The target is a bacterial DNA-binding protein of the MmcQ/YjbR family: MNAAQFRRLALALPEVVEHEHHDHPDFRVGGKVFATLGPDGSWAMVKLPPDAQADLIDRDPEAYEPMPGAWGRQGCTRVSLTAAQRTDVEPALALAWHTRATPAIRKKHGGGR

The starting design is a 92-residue minibinder: MSELERLYEALFRLFKRHDFVPDPMKVVFGSILPDELPDFETEEERQRFKREVIGDYLEVAERAGASEEVREELFRLMDRIFELIIDRIARR

Predicted structure:
Amino acid sequence: MNAAQFRRLALALPEVVEHEHHDHPDFRVGGKVFATLGPDGSWAMVKLPPDAQADLIDRDPEAYEPMPGAWGRQGCTRVSLTAAQRTDVEPALALAWHTRATPAIRKKHGGGR
Amino acid sequence: MSELERLYEALFRLFKRHDFVPDPMKVVFGSILPDELPDFETEEERQRFKREVIGDYLEVAERAGASEEVREELFRLMDRIFELIIDRIARR
Repeated sequence: MNAAQFRRLALALPEVVEHEHHDHPDFRVGGKVFATLGPDGSWAMVKLPPDAQADLIDRDPEAYEPMPGAWGRQGCTRVSLTAAQRTDVEPALALAWHTRATPAIRKKHGGGR
Repeated sequence: MSELERLYEALFRLFKRHDFVPDPMKVVFGSILPDELPDFETEEERQRFKREVIGDYLEVAERAGASEEVREELFRLMDRIFELIIDRIARR
């Protein structure tokens, strides 16, 4: 997949705001970042619970890996967009959104489905 | 312009000038850090996370051949950014 496809998937989630930070778009829900795009369009970051991160990486370690160091240990997950599949990325974005959304936002939108 | 905003601008100018930190590390530090620090339960956890992150960036800079002067500036900027964010959490 490519950066434009990733961006559309992120923005399709409820109450997502795109913000530009030092030449890199990030995607926020309830004021918190759940995903970013790299500046060259080749990669993205999705913030996942560590268990979900491990499962995603296990499915395709060429496409998904932890971000370096302490960031990776906190669930920040690098997505190589050219290798990534929408069938992995779309559920990962939904989970990242759900994890970062406030309880009020989650309740409003059917418990994070 | 706040002190935090000035420090981030200075940090990203350093990143751009020297290009020793991979883009993923630049992006997450800029986007995520203010959201992550409040999620820790204790000040000790925040200080440990601070040391781990700064250590990661200094290691990458050293392996890439960044000068001692550049590594010292990197440390100073990151340390002050962390300190300001942590202080805001403590004052709440």

The binder's second helix lies across the target's Trp43, Met45, Met67 and Trp71, and its third helix also meets Trp71. Histidines and charged residues border this hydrophobic patch. All structures and binding outcomes here are computed predictions, not measurements. Each mutant is made from the best design so far, called the template.

## Mutant 1

Problem: Binder Met25 rests on target Pro68, Val28 on target Met45, Met67 and Trp71, and Ser31 hydrogen-bonds to target Asp26. If the binder carried Met25→Tyr/Val28→Gln/Ser31→Asn, would binding get stronger?

Solution: No, it is predicted to weaken instead. Tyr25 and Asn31 keep the old partners, and Asn31 also bonds to the target's His24 backbone, but Gln28 loses Met45. A polar amide may suit the hydrophobic patch poorly, though its effect is not isolated.

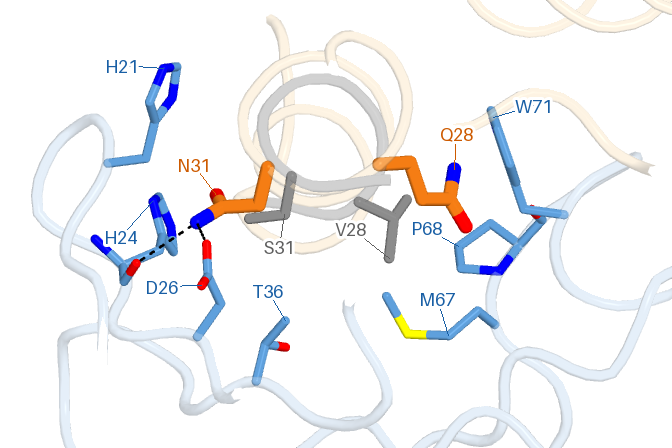
Ser31→Asn/Val28→Gln near target Asp26, Met67 and Trp71, with old side chains gray, new ones orange and target residues blue. In every panel, a dashed line is a polar contact in that particular model; the text goes by what most predictions agree on, which may be fewer bonds.

## Mutant 2

Problem: Binder Phe12 touches target His22, while Glu36 forms salt bridges with target Lys47 and Arg100. Is Phe12→Glu/Glu36→Ile likely to hurt the interaction?

Solution: No, it is predicted to help, and this becomes the template. Ile36 lies against target Lys47, Trp71 and Gln74, whereas Glu12 sits near the like-charged target Asp23. The added packing plausibly outweighs the lost salt bridges.

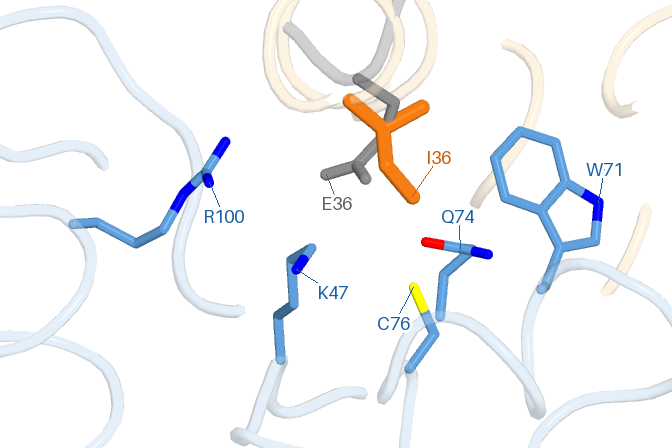
Glu36→Ile among target Lys47, Trp71, Gln74 and Arg100.

## Mutant 3

Problem: Binder Val27 contacts target His24 and Trp43, Phe29 target Trp71, and Phe49 target Ala70, Trp71 and Gln74. Would Val27→Ser/Phe29→Tyr/Phe49→Val bind less well than the template?

Solution: Yes, far less well in the prediction. Although Tyr29 reaches target Met67, Ser27 only grazes His24 and Val49 loses Gln74. Shrinking these hydrophobic side chains probably loosens the fit, but any of the substitutions could contribute.

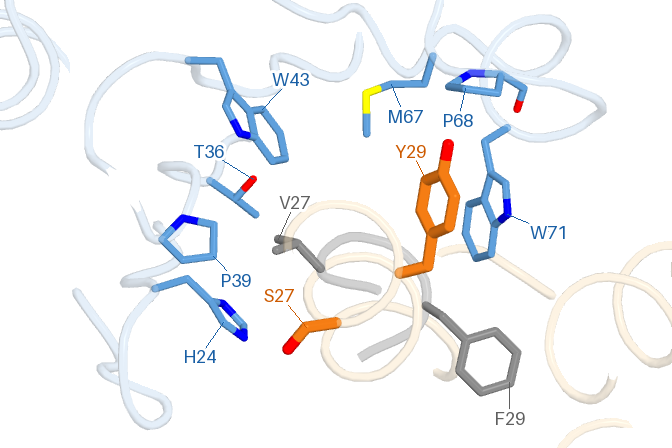
Val27→Ser/Phe29→Tyr beside target His24, Trp43, Met67 and Trp71.

## Mutant 4

Problem: Binder Glu52 makes a salt bridge with target Arg73. Is the Glu52→Arg version a better binder than the template?

Solution: No, they are predicted to be on par, so Glu52 stays. Arg52 puts a positive charge near Arg73 at no clear cost, perhaps because water screens these flexible side chains.

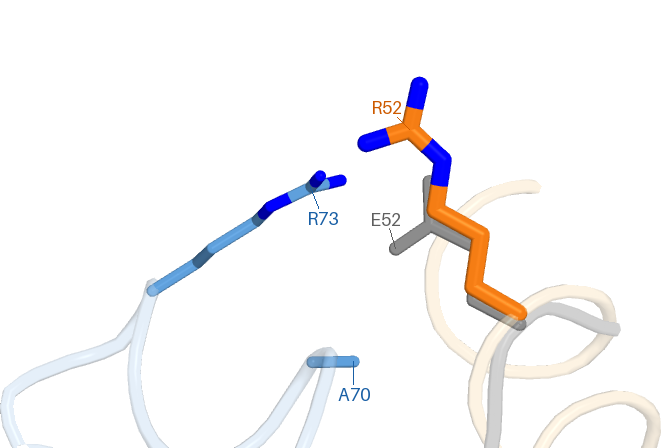
Glu52→Arg with target Ala70 and Arg73.

## Mutant 5

Problem: Binder Ser31 now only brushes target Asp26, Arg28, Val33 and Thr36. Binder Asp35 touches target Lys32 and has backbone-mediated hydrogen bonds with target Val33 and Arg100. Would Ser31→Arg/Asp35→Glu be a stronger or weaker candidate?

Solution: Weaker, the prediction suggests. Arg31 pairs with Asp26 and Glu35 with Arg100, but Arg31 also approaches the positive Arg28, and Asp35's hydrogen bonds disappear. Repulsion or crowding may outweigh the new salt bridges.

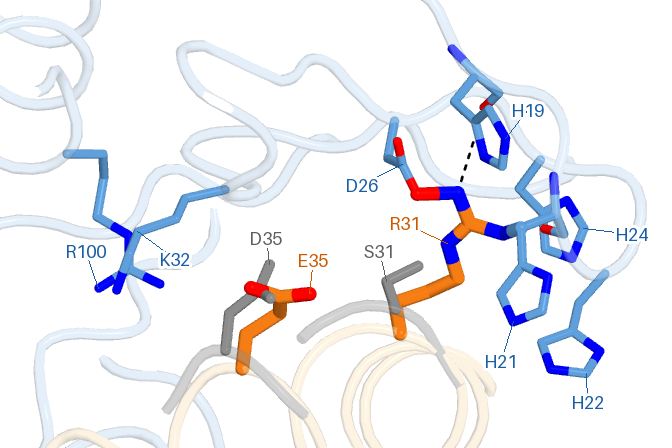
Ser31→Arg/Asp35→Glu near target His21, Asp26, Lys32 and Arg100.

## Mutant 6

Problem: Binder Gly30 has no consistent target partner in this template. Is it correct to say that Gly30→Ser outperforms the template?

Solution: No, predicted performance is on par, and glycine remains. Ser30 hydrogen-bonds to target His24, but binder Val28 and Ile32 shift their packing, which may offset the gain.

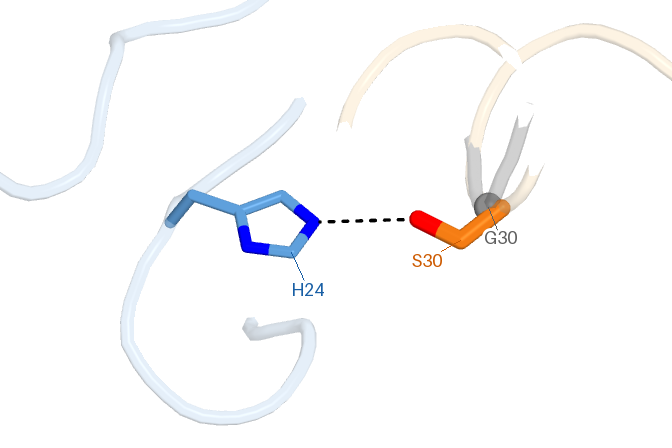
Gly30→Ser next to target His24.

## Mutant 7

Problem: Binder Glu12 lies close to target Asp23. If the binder carried Glu12→Phe, would binding get stronger?

Solution: Yes, it is predicted to strengthen, giving a new template. The restored Phe12 settles against target His22, likely helping through both packing and relief of repulsion. Only Ile36 now differs from the start, so it accounts for the net gain so far.

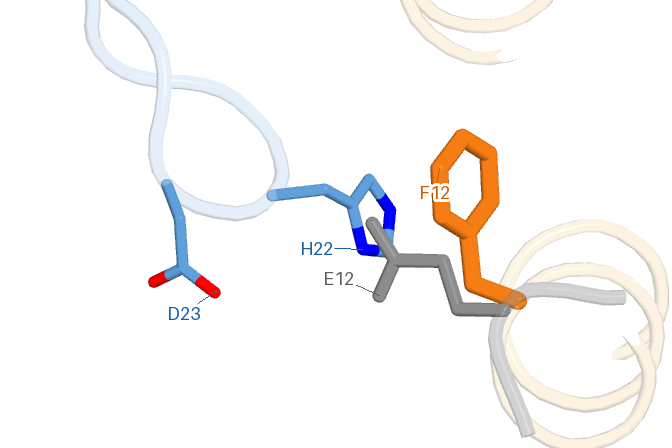
Glu12→Phe beside target His22 and Asp23.

## Mutant 8

Problem: In this template, binder Ser31 hydrogen-bonds to target Asp26, and Asp39 forms salt bridges with target Lys47 and Arg100. Is Ser31→Trp/Asp39→Gln likely to hurt the interaction?

Solution: Yes, it is expected to hurt badly. Trp31 trades the Asp26 bond for contact with target Val33, Thr36 and Met45, while Gln39 keeps only a hydrogen bond to Lys47. Excess bulk, lost charge or both could be responsible.

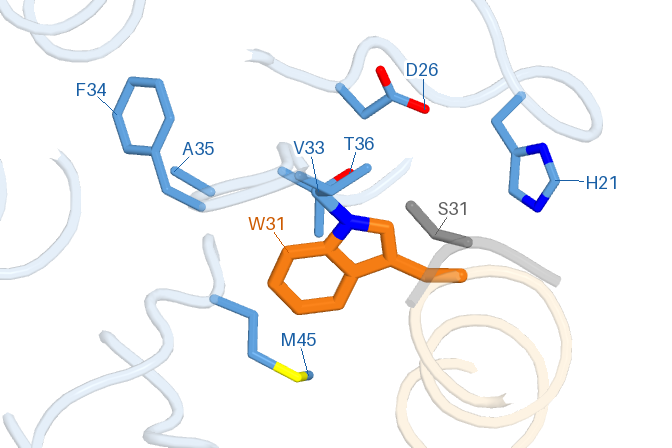
Ser31→Trp among target Asp26, Val33, Thr36 and Met45.

## Mutant 9

Problem: Binder Asp56 hydrogen-bonds to the backbone of target Ala70. Would Asp56→Leu bind less well than the template?

Solution: No, it is predicted to bind better and is carried forward. Leu56 gives up that bond and leans on target Pro68, whose nonpolar ring probably makes a good partner for leucine.

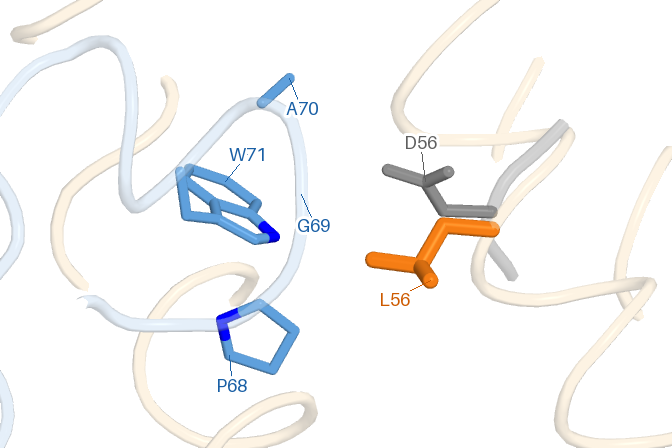
Asp56→Leu alongside target Pro68, Gly69 and Ala70.

## Mutant 10

Problem: Binder Phe12 touches target His22, Phe29 touches target Trp71, and Gly30 makes a backbone hydrogen bond to target His21. Is Phe12→Gln/Phe29→Val/Gly30→His a better binder than the template?

Solution: No, it is modelled as a poorer one. Gln12 loses His22, Val29 still reaches Trp71, and His30 meets target His21 and His24. Binder Val28 and Ile32 also shed contacts. Removing the phenyl rings may cost more than the histidine returns.

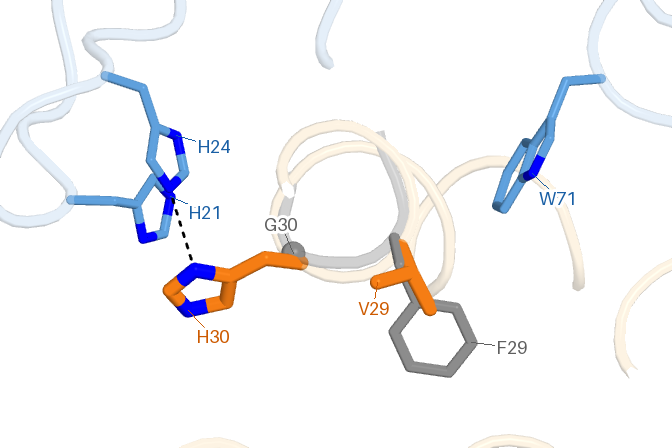
Gly30→His/Phe29→Val near target His21, His24 and Trp71.

## Mutant 11

Problem: Binder Phe29 sits against target Trp71. Would Phe29→Thr make a stronger or weaker candidate?

Solution: Much weaker, by prediction. Thr29 hardly reaches Trp71, binder Val28 loses target Met45, and binder Ile32 loses target Lys47 and Cys76. Those secondary losses also occur in the neutral Mutant 6, so the missing aromatic contact is the likelier cause.

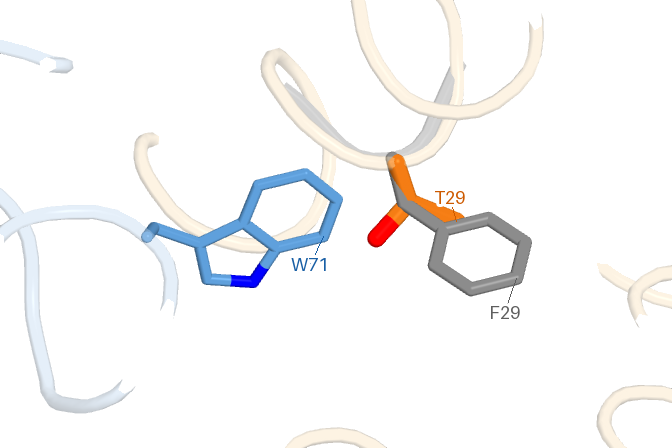
Phe29→Thr with target Trp71.

## Mutant 12

Problem: Binder Met1 makes no lasting contact with the target. Is it correct to say that Met1→Pro outperforms the template?

Solution: No, computed performance is on par, and the template is unchanged. Pro1 also stays clear of the target, which presumably explains the indifference.

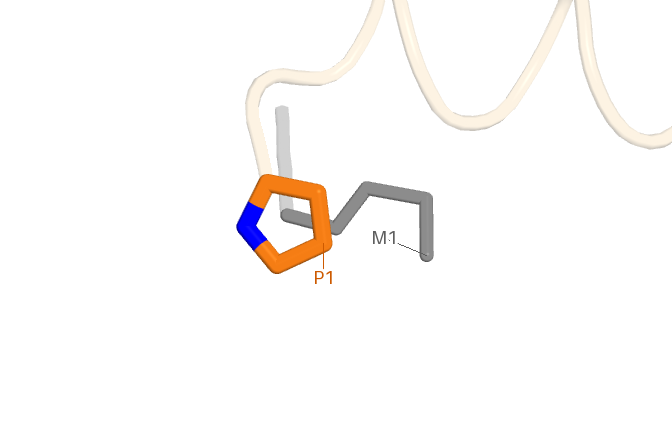
Met1→Pro, with no target residue close enough to draw.

## Mutant 13

Problem: Binder Val28 nestles among target Met45, Met67 and Trp71, and Phe29 also touches Trp71. If the binder carried Val28→Phe/Phe29→Tyr, would binding get stronger?

Solution: No, it is predicted to weaken sharply. Phe28 keeps valine's partners and adds target Cys76, but Tyr29 scarcely meets Trp71, and binder Ile32 loses target Lys47 and Cys76. The larger residue at 28 may displace its neighbours, although the tyrosine could share the blame.

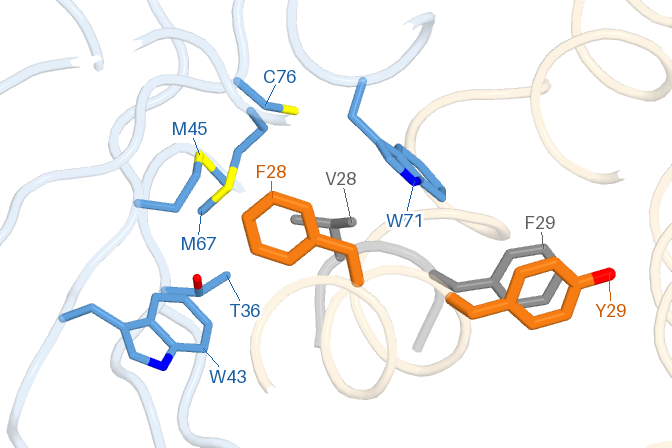
Val28→Phe/Phe29→Tyr among target Met45, Met67, Trp71 and Cys76.

## Mutant 14

Problem: Binder Pro24 rests on target Trp43 and Met67, while binder Met1 and Pro38 have no regular target partners. Is Met1→Pro/Pro24→Glu/Pro38→Glu likely to hurt the interaction?

Solution: No, it is predicted to help, and all three substitutions enter the template. Glu24 keeps proline's contacts and forms a salt bridge with target Arg78, while Glu38 pairs with target Lys32. Since Met1→Pro alone is neutral, one or both glutamates probably supply the gain by complementing the site's positive rim.

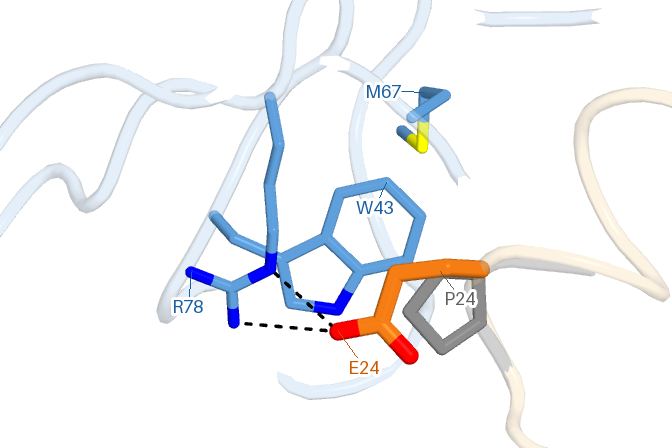
Pro24→Glu beside target Trp43, Met67 and Arg78.

## Mutant 15

Problem: Binder Leu33 lies against target Trp71. Would Leu33→Tyr bind less well than the template?

Solution: Yes, it is predicted to bind less well. Tyr33 still touches Trp71, and binder Asp35 even gains a salt bridge with target Arg100, so the contacts do not explain the decline.

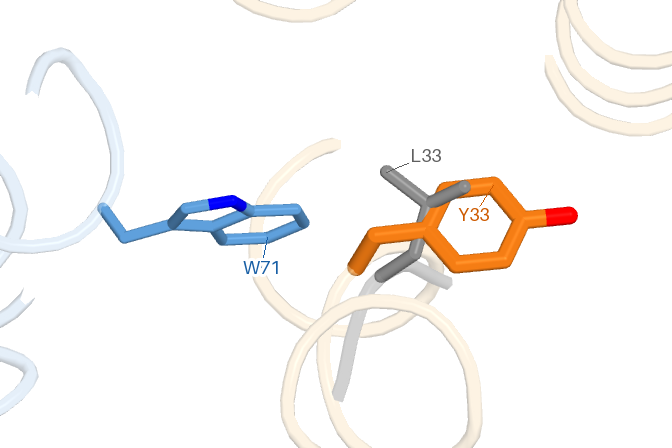
Leu33→Tyr next to target Trp71.

## Mutant 16

Problem: Binder Leu56 touches target Pro68. Would Leu56→Glu be a stronger or weaker candidate?

Solution: Neither; it is predicted to be equivalent, so leucine stays. Glu56 contacts target Gly69, bonds to the target's Ala70 backbone and pairs with target Arg73. Being longer than the original aspartate, it seems to reach enough partners to replace leucine's packing.

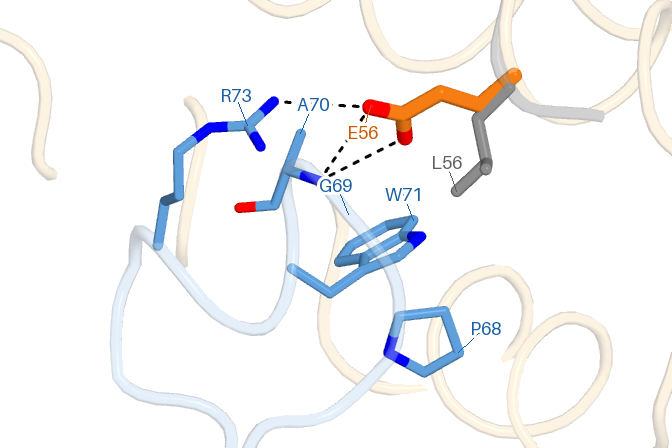
Leu56→Glu near target Pro68, Gly69, Ala70 and Arg73.

## What the target wants

The best design is Mutant 14, predicted to bind far better than the start through Met1→Pro/Pro24→Glu/Glu36→Ile/Pro38→Glu/Asp56→Leu: PSELERLYEALFRLFKRHDFVPDEMKVVFGSILPDILEDFETEEERQRFKREVIGLYLEVAERAGASEEVREELFRLMDRIFELIIDRIARR

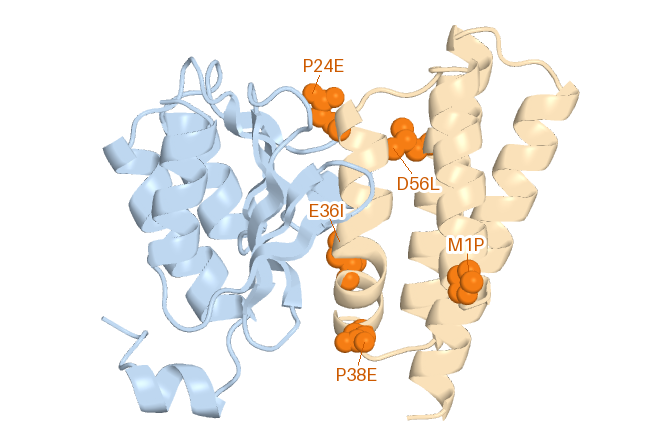
The final complex, with the target pale blue, the binder pale orange and side chains that differ from the start as orange spheres.

The predictions favor a snug hydrophobic collar around target Trp71, built from binder Val28, Phe29, Ile32, Leu33 and Ile36 and backed by Phe49, Val53 and Tyr57. The clearest preferences are phenylalanine over threonine at 29, leucine over tyrosine at 33, and isoleucine over glutamate at 36. Farther out, binder Phe12 suits target His22, and position 56 does better with leucine or glutamate than with aspartate.

At the rim, the favored design sets binder Glu24 against target Arg78, Glu38 against target Lys32, and Asp39 against target Lys47 and Arg100. Not every salt bridge matters, however: reversing the charge at binder position 52 changes little.

The predictions discourage an acid at binder position 12 and a small polar residue at 29. Less certainly, because these substitutions come with others, they also argue against polar or bulky residues at 28, enlarging Ser31, shrinking Val27 or Phe49, and neutralizing Asp39.